The target is ribose-5-phosphate isomerase A from Bacillaceae, with this sequence: MDRQNEKALVGEAAATQFVKDGMTIGLGTGSTAYYVIKKMGEMIKAGMTLKGVATSKATEKLAIECGIQLIDINEVEELDLAIDGADEIDANFYATKGGGGALLREKIIANAAKTFIVVADGSKKVQSLGKFPLPIEVVPFGYKQTERAIRKFGCKTEIREKDGEIFVTDNGNYIVDCSFSSIQNPTQLQQDLNNIVGVVENGLFIDMVDVLISIKEHKEISVEYVQN

The starting binder is a nanobody (VHH): EVQLVESGGGLVKPGGSLRLSCAASGRISSRDAMAWFRQAPGKEREFVSAIRHTGVTYYADSVKGRFTISRDNAKNSLYLQMNSLRAEDTAVYYCAAARIIVDVDDLSEFTYWGQGTLVTVSS

Residues are numbered sequentially along each chain, not by an antibody scheme. The site on the target combines an acidic loop at Glu77 and Glu78, a helix end and loop from Ala110 to Lys114, a second acidic loop from Asp207 to Asp210, and the chain's tail from Tyr225 to Asn228. All structures and changes in binding here come from a computational model, and none is measured. Each variant is built on the best design so far, called the reference, and compared with it.

What happens when H53S shortens a side chain in CDR2? The variant ranks far lower and is dropped. In the reference, binder His53 hydrogen bonds to the backbone of target Asn111 and Ala113 and rests against Lys114. With serine, the model cannot place the binder reliably, perhaps because the short side chain fails to reach that backbone.

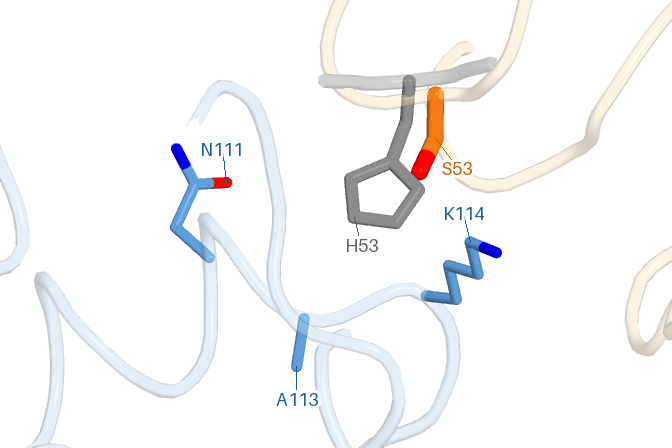
H53S is overlaid on the reference pose, with the old side chain gray, the new one orange, and target Asn111, Ala113 and Lys114 blue. Only one of the repeated predictions is pictured each time, with dashes for its possible hydrogen bonds; only those that persist from model to model count as bonds in the text.

How does S30A, which removes a hydroxyl from CDR1, fare? Predicted affinity increases, and this variant becomes the reference. Serine and alanine both only graze target Asp207, so the contacts do not explain the gain.

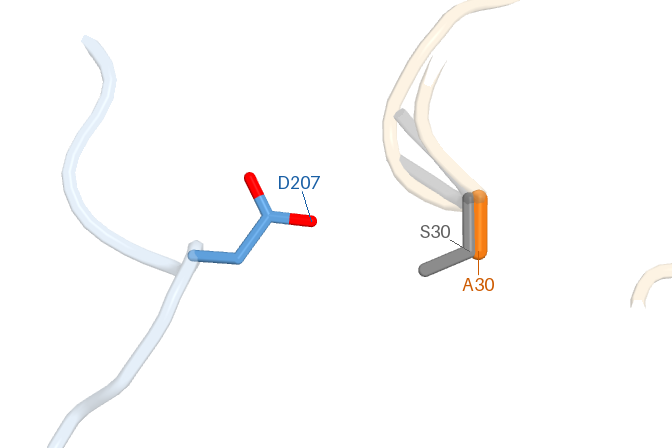
S30A is shown beside target Asp207.

What does a positive charge in CDR3, from Y112R, do? The ranking is about the same, and the reference stays. Binder residue 112 makes only glancing contact with target Asn228, whether it is tyrosine or arginine.

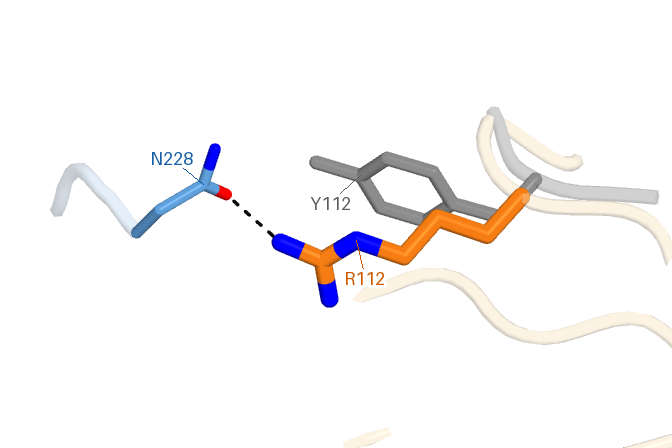
Y112R appears with target Asn228.

What if A30H and R31Y in CDR1 are combined with Y112L in CDR3? The swaps are predicted to weaken binding greatly and are set aside. In the reference, binder Arg31 forms a salt bridge with target Asp210 and hydrogen bonds to the backbone of target Ala110, Ala113 and Met208, while the other swapped residues hardly meet the target. The variant has no dependable pose. Losing arginine's charge and hydrogen bond donors is a likely cause, though the swaps are not separated here.

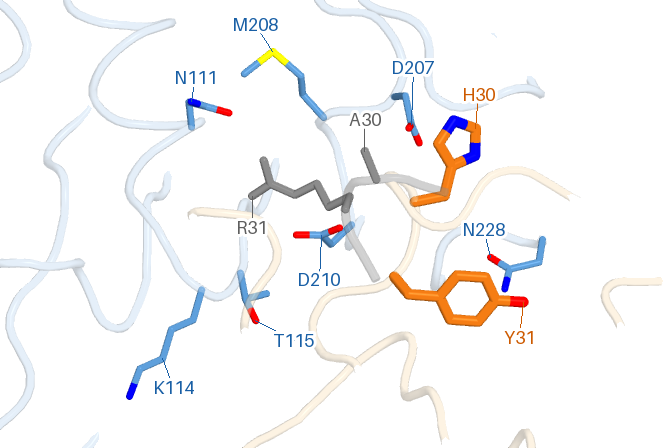
R31Y and A30H are laid onto the reference pose near target Asn111, Asp207, Met208 and Asp210.

How does the site respond to the less polar trio R31F, R52Y and T54V? This variant ranks far worse and is discarded. Besides Arg31 in CDR1, it removes the CDR2 residues Arg52, which forms a salt bridge with target Glu78, and Thr54, which hydrogen bonds to the same glutamate. No trustworthy complex emerges. The acidic surface probably misses its charged and polar partners, but no single swap can be blamed.

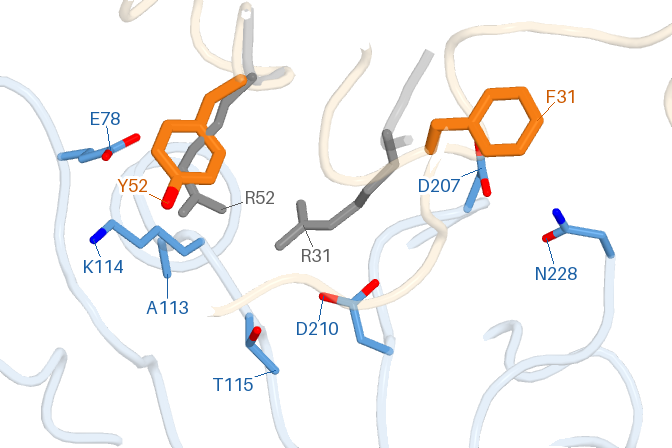
R31F and R52Y are overlaid on the reference pose with target Glu78, Lys114 and Asp210.

What comes of pairing R27Y with S29T in CDR1? Predicted affinity is lower, so neither is kept. Binder Tyr27 lies against target Asn228, which Arg27 only skims, and Thr29 keeps serine's hydrogen bond to target Asp207 while fitting more closely against it. Extra contact therefore does not guarantee a better rank. Removing a positive charge near an acidic loop may contribute, but the contacts leave the cause open.

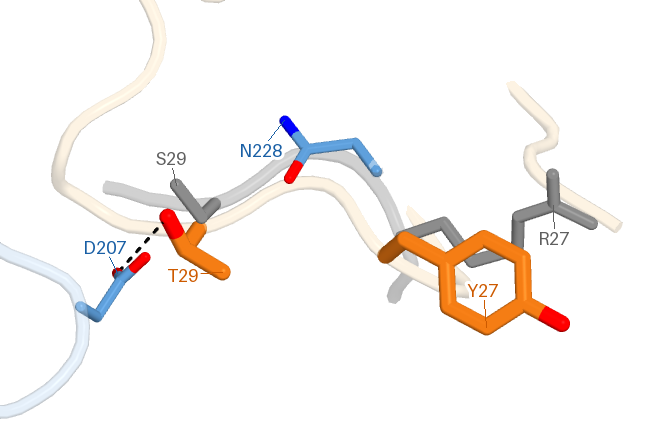
R27Y and S29T are shown with target Asp207 and Asn228.

What does a large aromatic ring do when I100W brings it into CDR3? Predicted affinity decreases sharply, and isoleucine stays. Binder Ile100 nestles against target Asp210 and Tyr225, whereas the tryptophan variant cannot be positioned with confidence. The rigid ring system may be too bulky for that space.

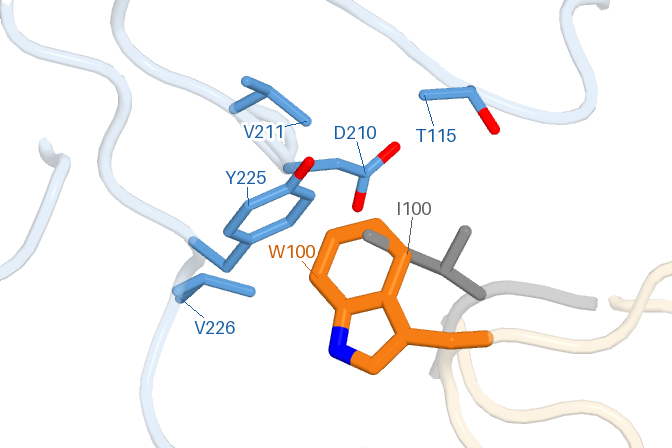
I100W is drawn among target Thr115, Asp210, Val211, Tyr225 and Val226.

How do S29N in CDR1 and H53Y and V56F in CDR2 work together? They rank far lower, leaving the reference in place. Each enlarges a binder residue already in contact: Ser29 hydrogen bonds to target Asp207, His53 to the target backbone, and Val56 leans on target Glu77 and Glu78. The variant's placement is uncertain, so crowding and lost hydrogen bonds are only plausible explanations.

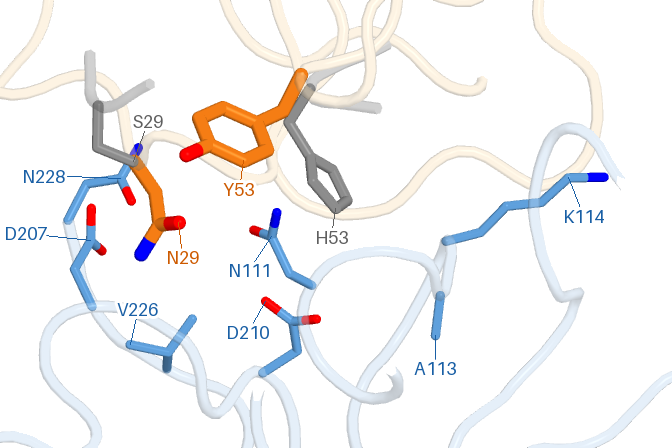
H53Y and S29N are laid onto the reference pose beside target Asn111, Ala113, Lys114 and Asp207.

What follows from D103S, F110Y and Y112R, all in CDR3? The variant ranks higher, and all three swaps enter the reference. Binder positions 103 and 110 have no lasting contact with the target before or after, and position 112 still just brushes target Asn228. The net charge becomes more positive, which might suit an acidic site, or the loop's shape may shift. Y112R alone was neutral, suggesting that the other swaps or the combination matter.

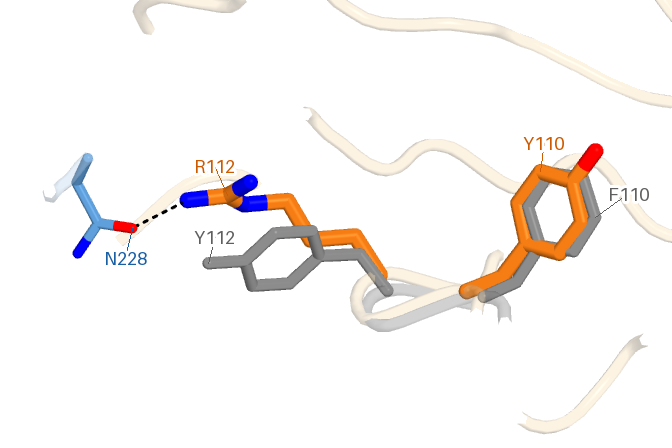
Y112R and F110Y appear with target Asn228.

What happens with a swap in each binding loop, R27T, T54K and I100Y? Predicted affinity is far lower, and the set is rejected. In the reference, binder Arg27 grazes target Asp207, Thr54 hydrogen bonds to target Glu78, and Ile100 sits against target Asp210 and Tyr225. The model finds no convincing arrangement for the variant. An aromatic ring at position 100 echoes the tryptophan result, although the long lysine could also fit poorly.

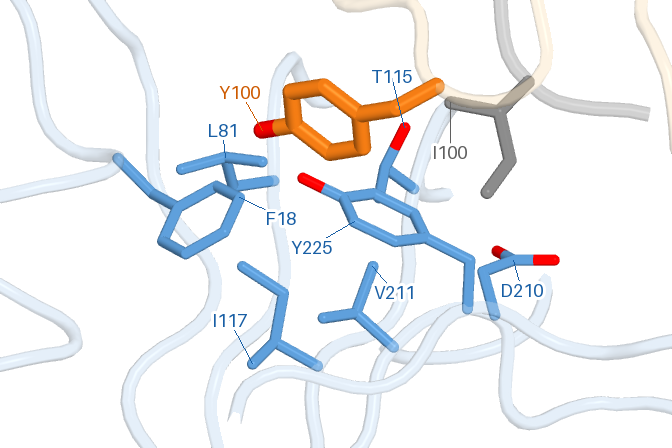
I100Y is shown with target residues including Thr115, Asp210, Val211 and Tyr225.

How about I28T in CDR1 with I100L in CDR3? Predicted affinity is essentially unchanged, so the reference holds. Binder Leu100 meets target Asp210 and Tyr225 just as isoleucine does, and position 28 has no persistent contact in either form. An aliphatic side chain of similar size appears acceptable at position 100.

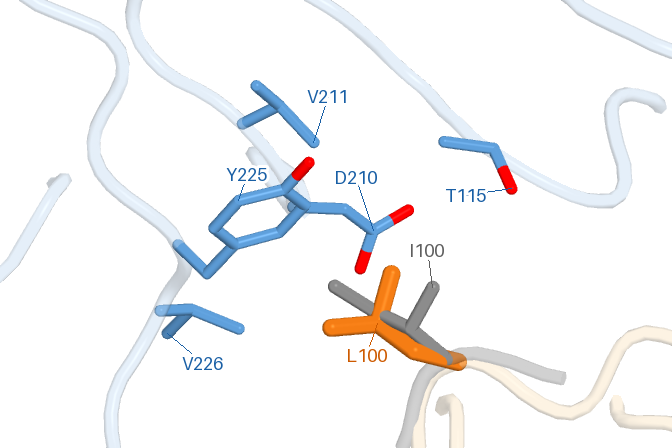
I100L is drawn with target Asp210, Val211, Tyr225 and Val226.

What if D32Y in CDR1 accompanies the CDR3 reversal R112Y? The variant ranks about level and is not adopted. Binder Asp32, which hydrogen bonded to target Asn228 at the start, has no regular contact in this reference. Tyr32 lightly touches that asparagine, as does either residue at binder position 112. Elsewhere, binder Arg31 loses its hydrogen bonds to the backbone of target Ala110 and Ala113, and the contacts do not reveal why this costs so little.

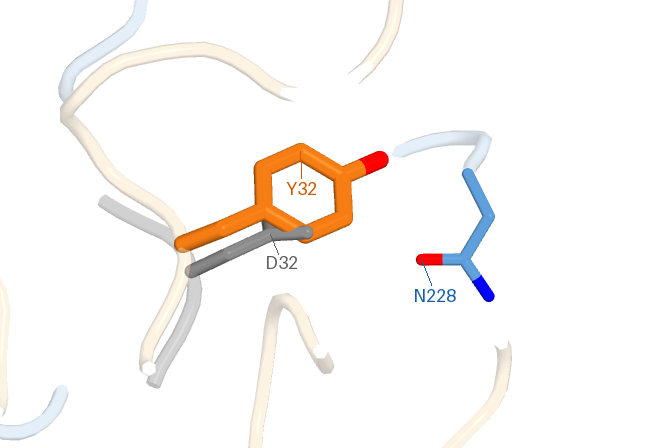
D32Y is shown near target Asn228.

Where do D32L in CDR1 and I101V in CDR3 take the design? Together they are predicted to strengthen binding, and the variant becomes the reference. Neither position holds a stable target contact before or after, but binder Arg99 gains a hydrogen bond to the backbone of target Asn228. The benefit may be indirect, through loop positioning or the removal of a negative charge, and cannot be assigned to either swap.

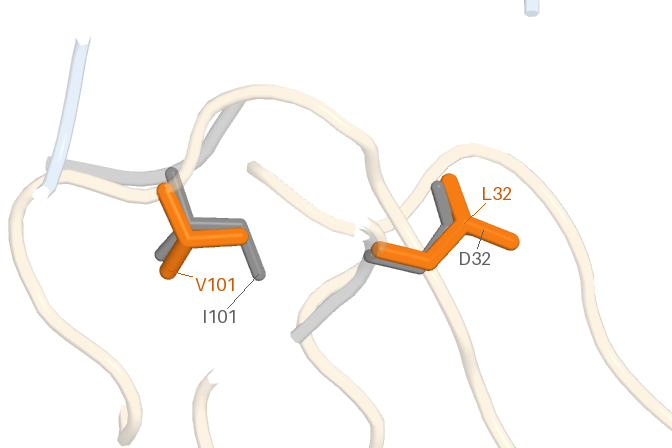
D32L and I101V are shown with no target residue close enough to draw.

What is the effect of shortening an acidic CDR3 side chain with E109D? The rank hardly moves, and glutamate is retained. Neither residue engages the target consistently. Binder Arg31 gains close contact with target Asp210 while binder Arg99 loses its hydrogen bond to the backbone of target Asn228, changes that may offset each other.

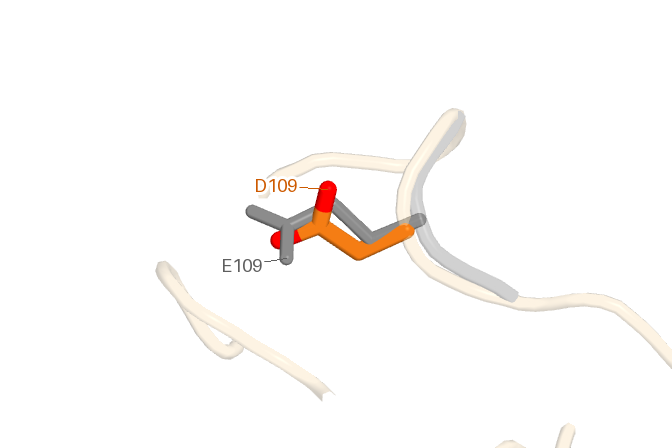
E109D appears with no target residue near enough to draw.

What does R31M, with its long but uncharged side chain, do in CDR1? It ranks far worse and is not kept. Methionine cannot reproduce binder Arg31's salt bridge with target Asp210 or its hydrogen bonds to the target backbone, and no reliable binding pose is found. Because this swap stands alone, it suggests that position 31 needs arginine's polar, charged tip as well as its length.

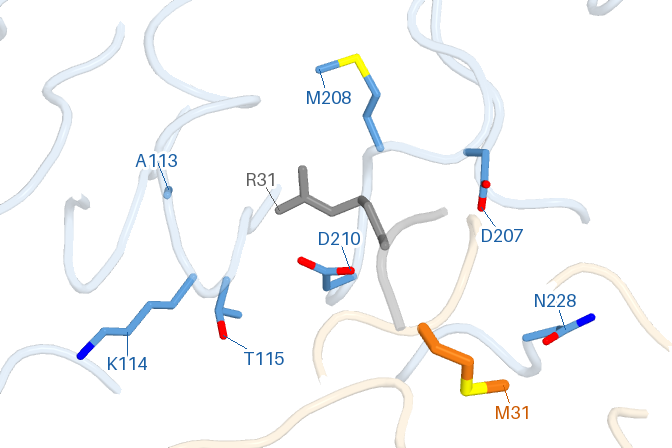
R31M is overlaid on the reference pose with target Ala113, Asp207, Met208 and Asp210.

The best design overall carries S30A, D32L, I101V, D103S, F110Y and Y112R. It ranks far better than the start, and its interface is predicted with moderate confidence.

Its sequence is: EVQLVESGGGLVKPGGSLRLSCAASGRISARLAMAWFRQAPGKEREFVSAIRHTGVTYYADSVKGRFTISRDNAKNSLYLQMNSLRAEDTAVYYCAAARIVVSVDDLSEYTRWGQGTLVTVSS

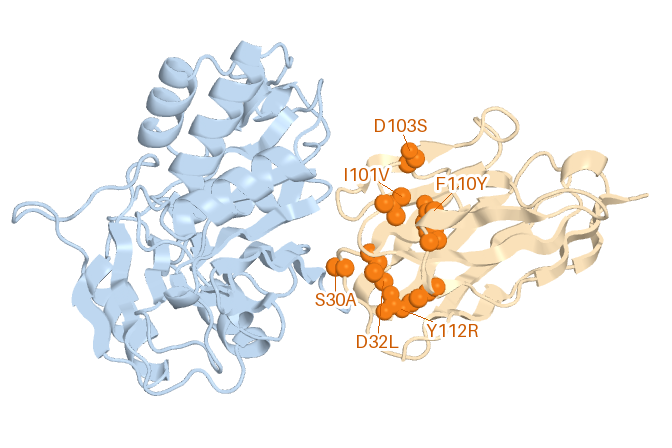
The whole final complex has the target in pale blue, the binder in pale orange, and side chains that differ from the start as orange spheres.

Against this target, the predictions favor a binder that meets the acidic loops with arginines and hydrogen bond donors. Binder Arg31 pairs with target Asp210 and holds the nearby backbone, Arg99 pairs with target Asp207 and Asp210, and Ser29 hydrogen bonds to target Asp207. In CDR2, Arg52, Thr54, Val56 and Tyr58 surround target Glu78, while His53 reaches the backbone of target Asn111 and Ala113. Binder Arg112 adds a hydrogen bond to target Asn228 in the final model. Single swaps support the importance of Arg31, His53 and Ile100, while the other roles rest on modelled contacts or combined swaps.

The predictions also favor a medium aliphatic side chain at binder position 100, either isoleucine or leucine. They argue against aromatic rings there, against replacing Arg31 or His53, and, less directly, against disturbing the partners of target Glu78. The predicted gains come from loop positions with little or no direct contact, so the favored approach is to preserve the polar core and adjust the residues around it.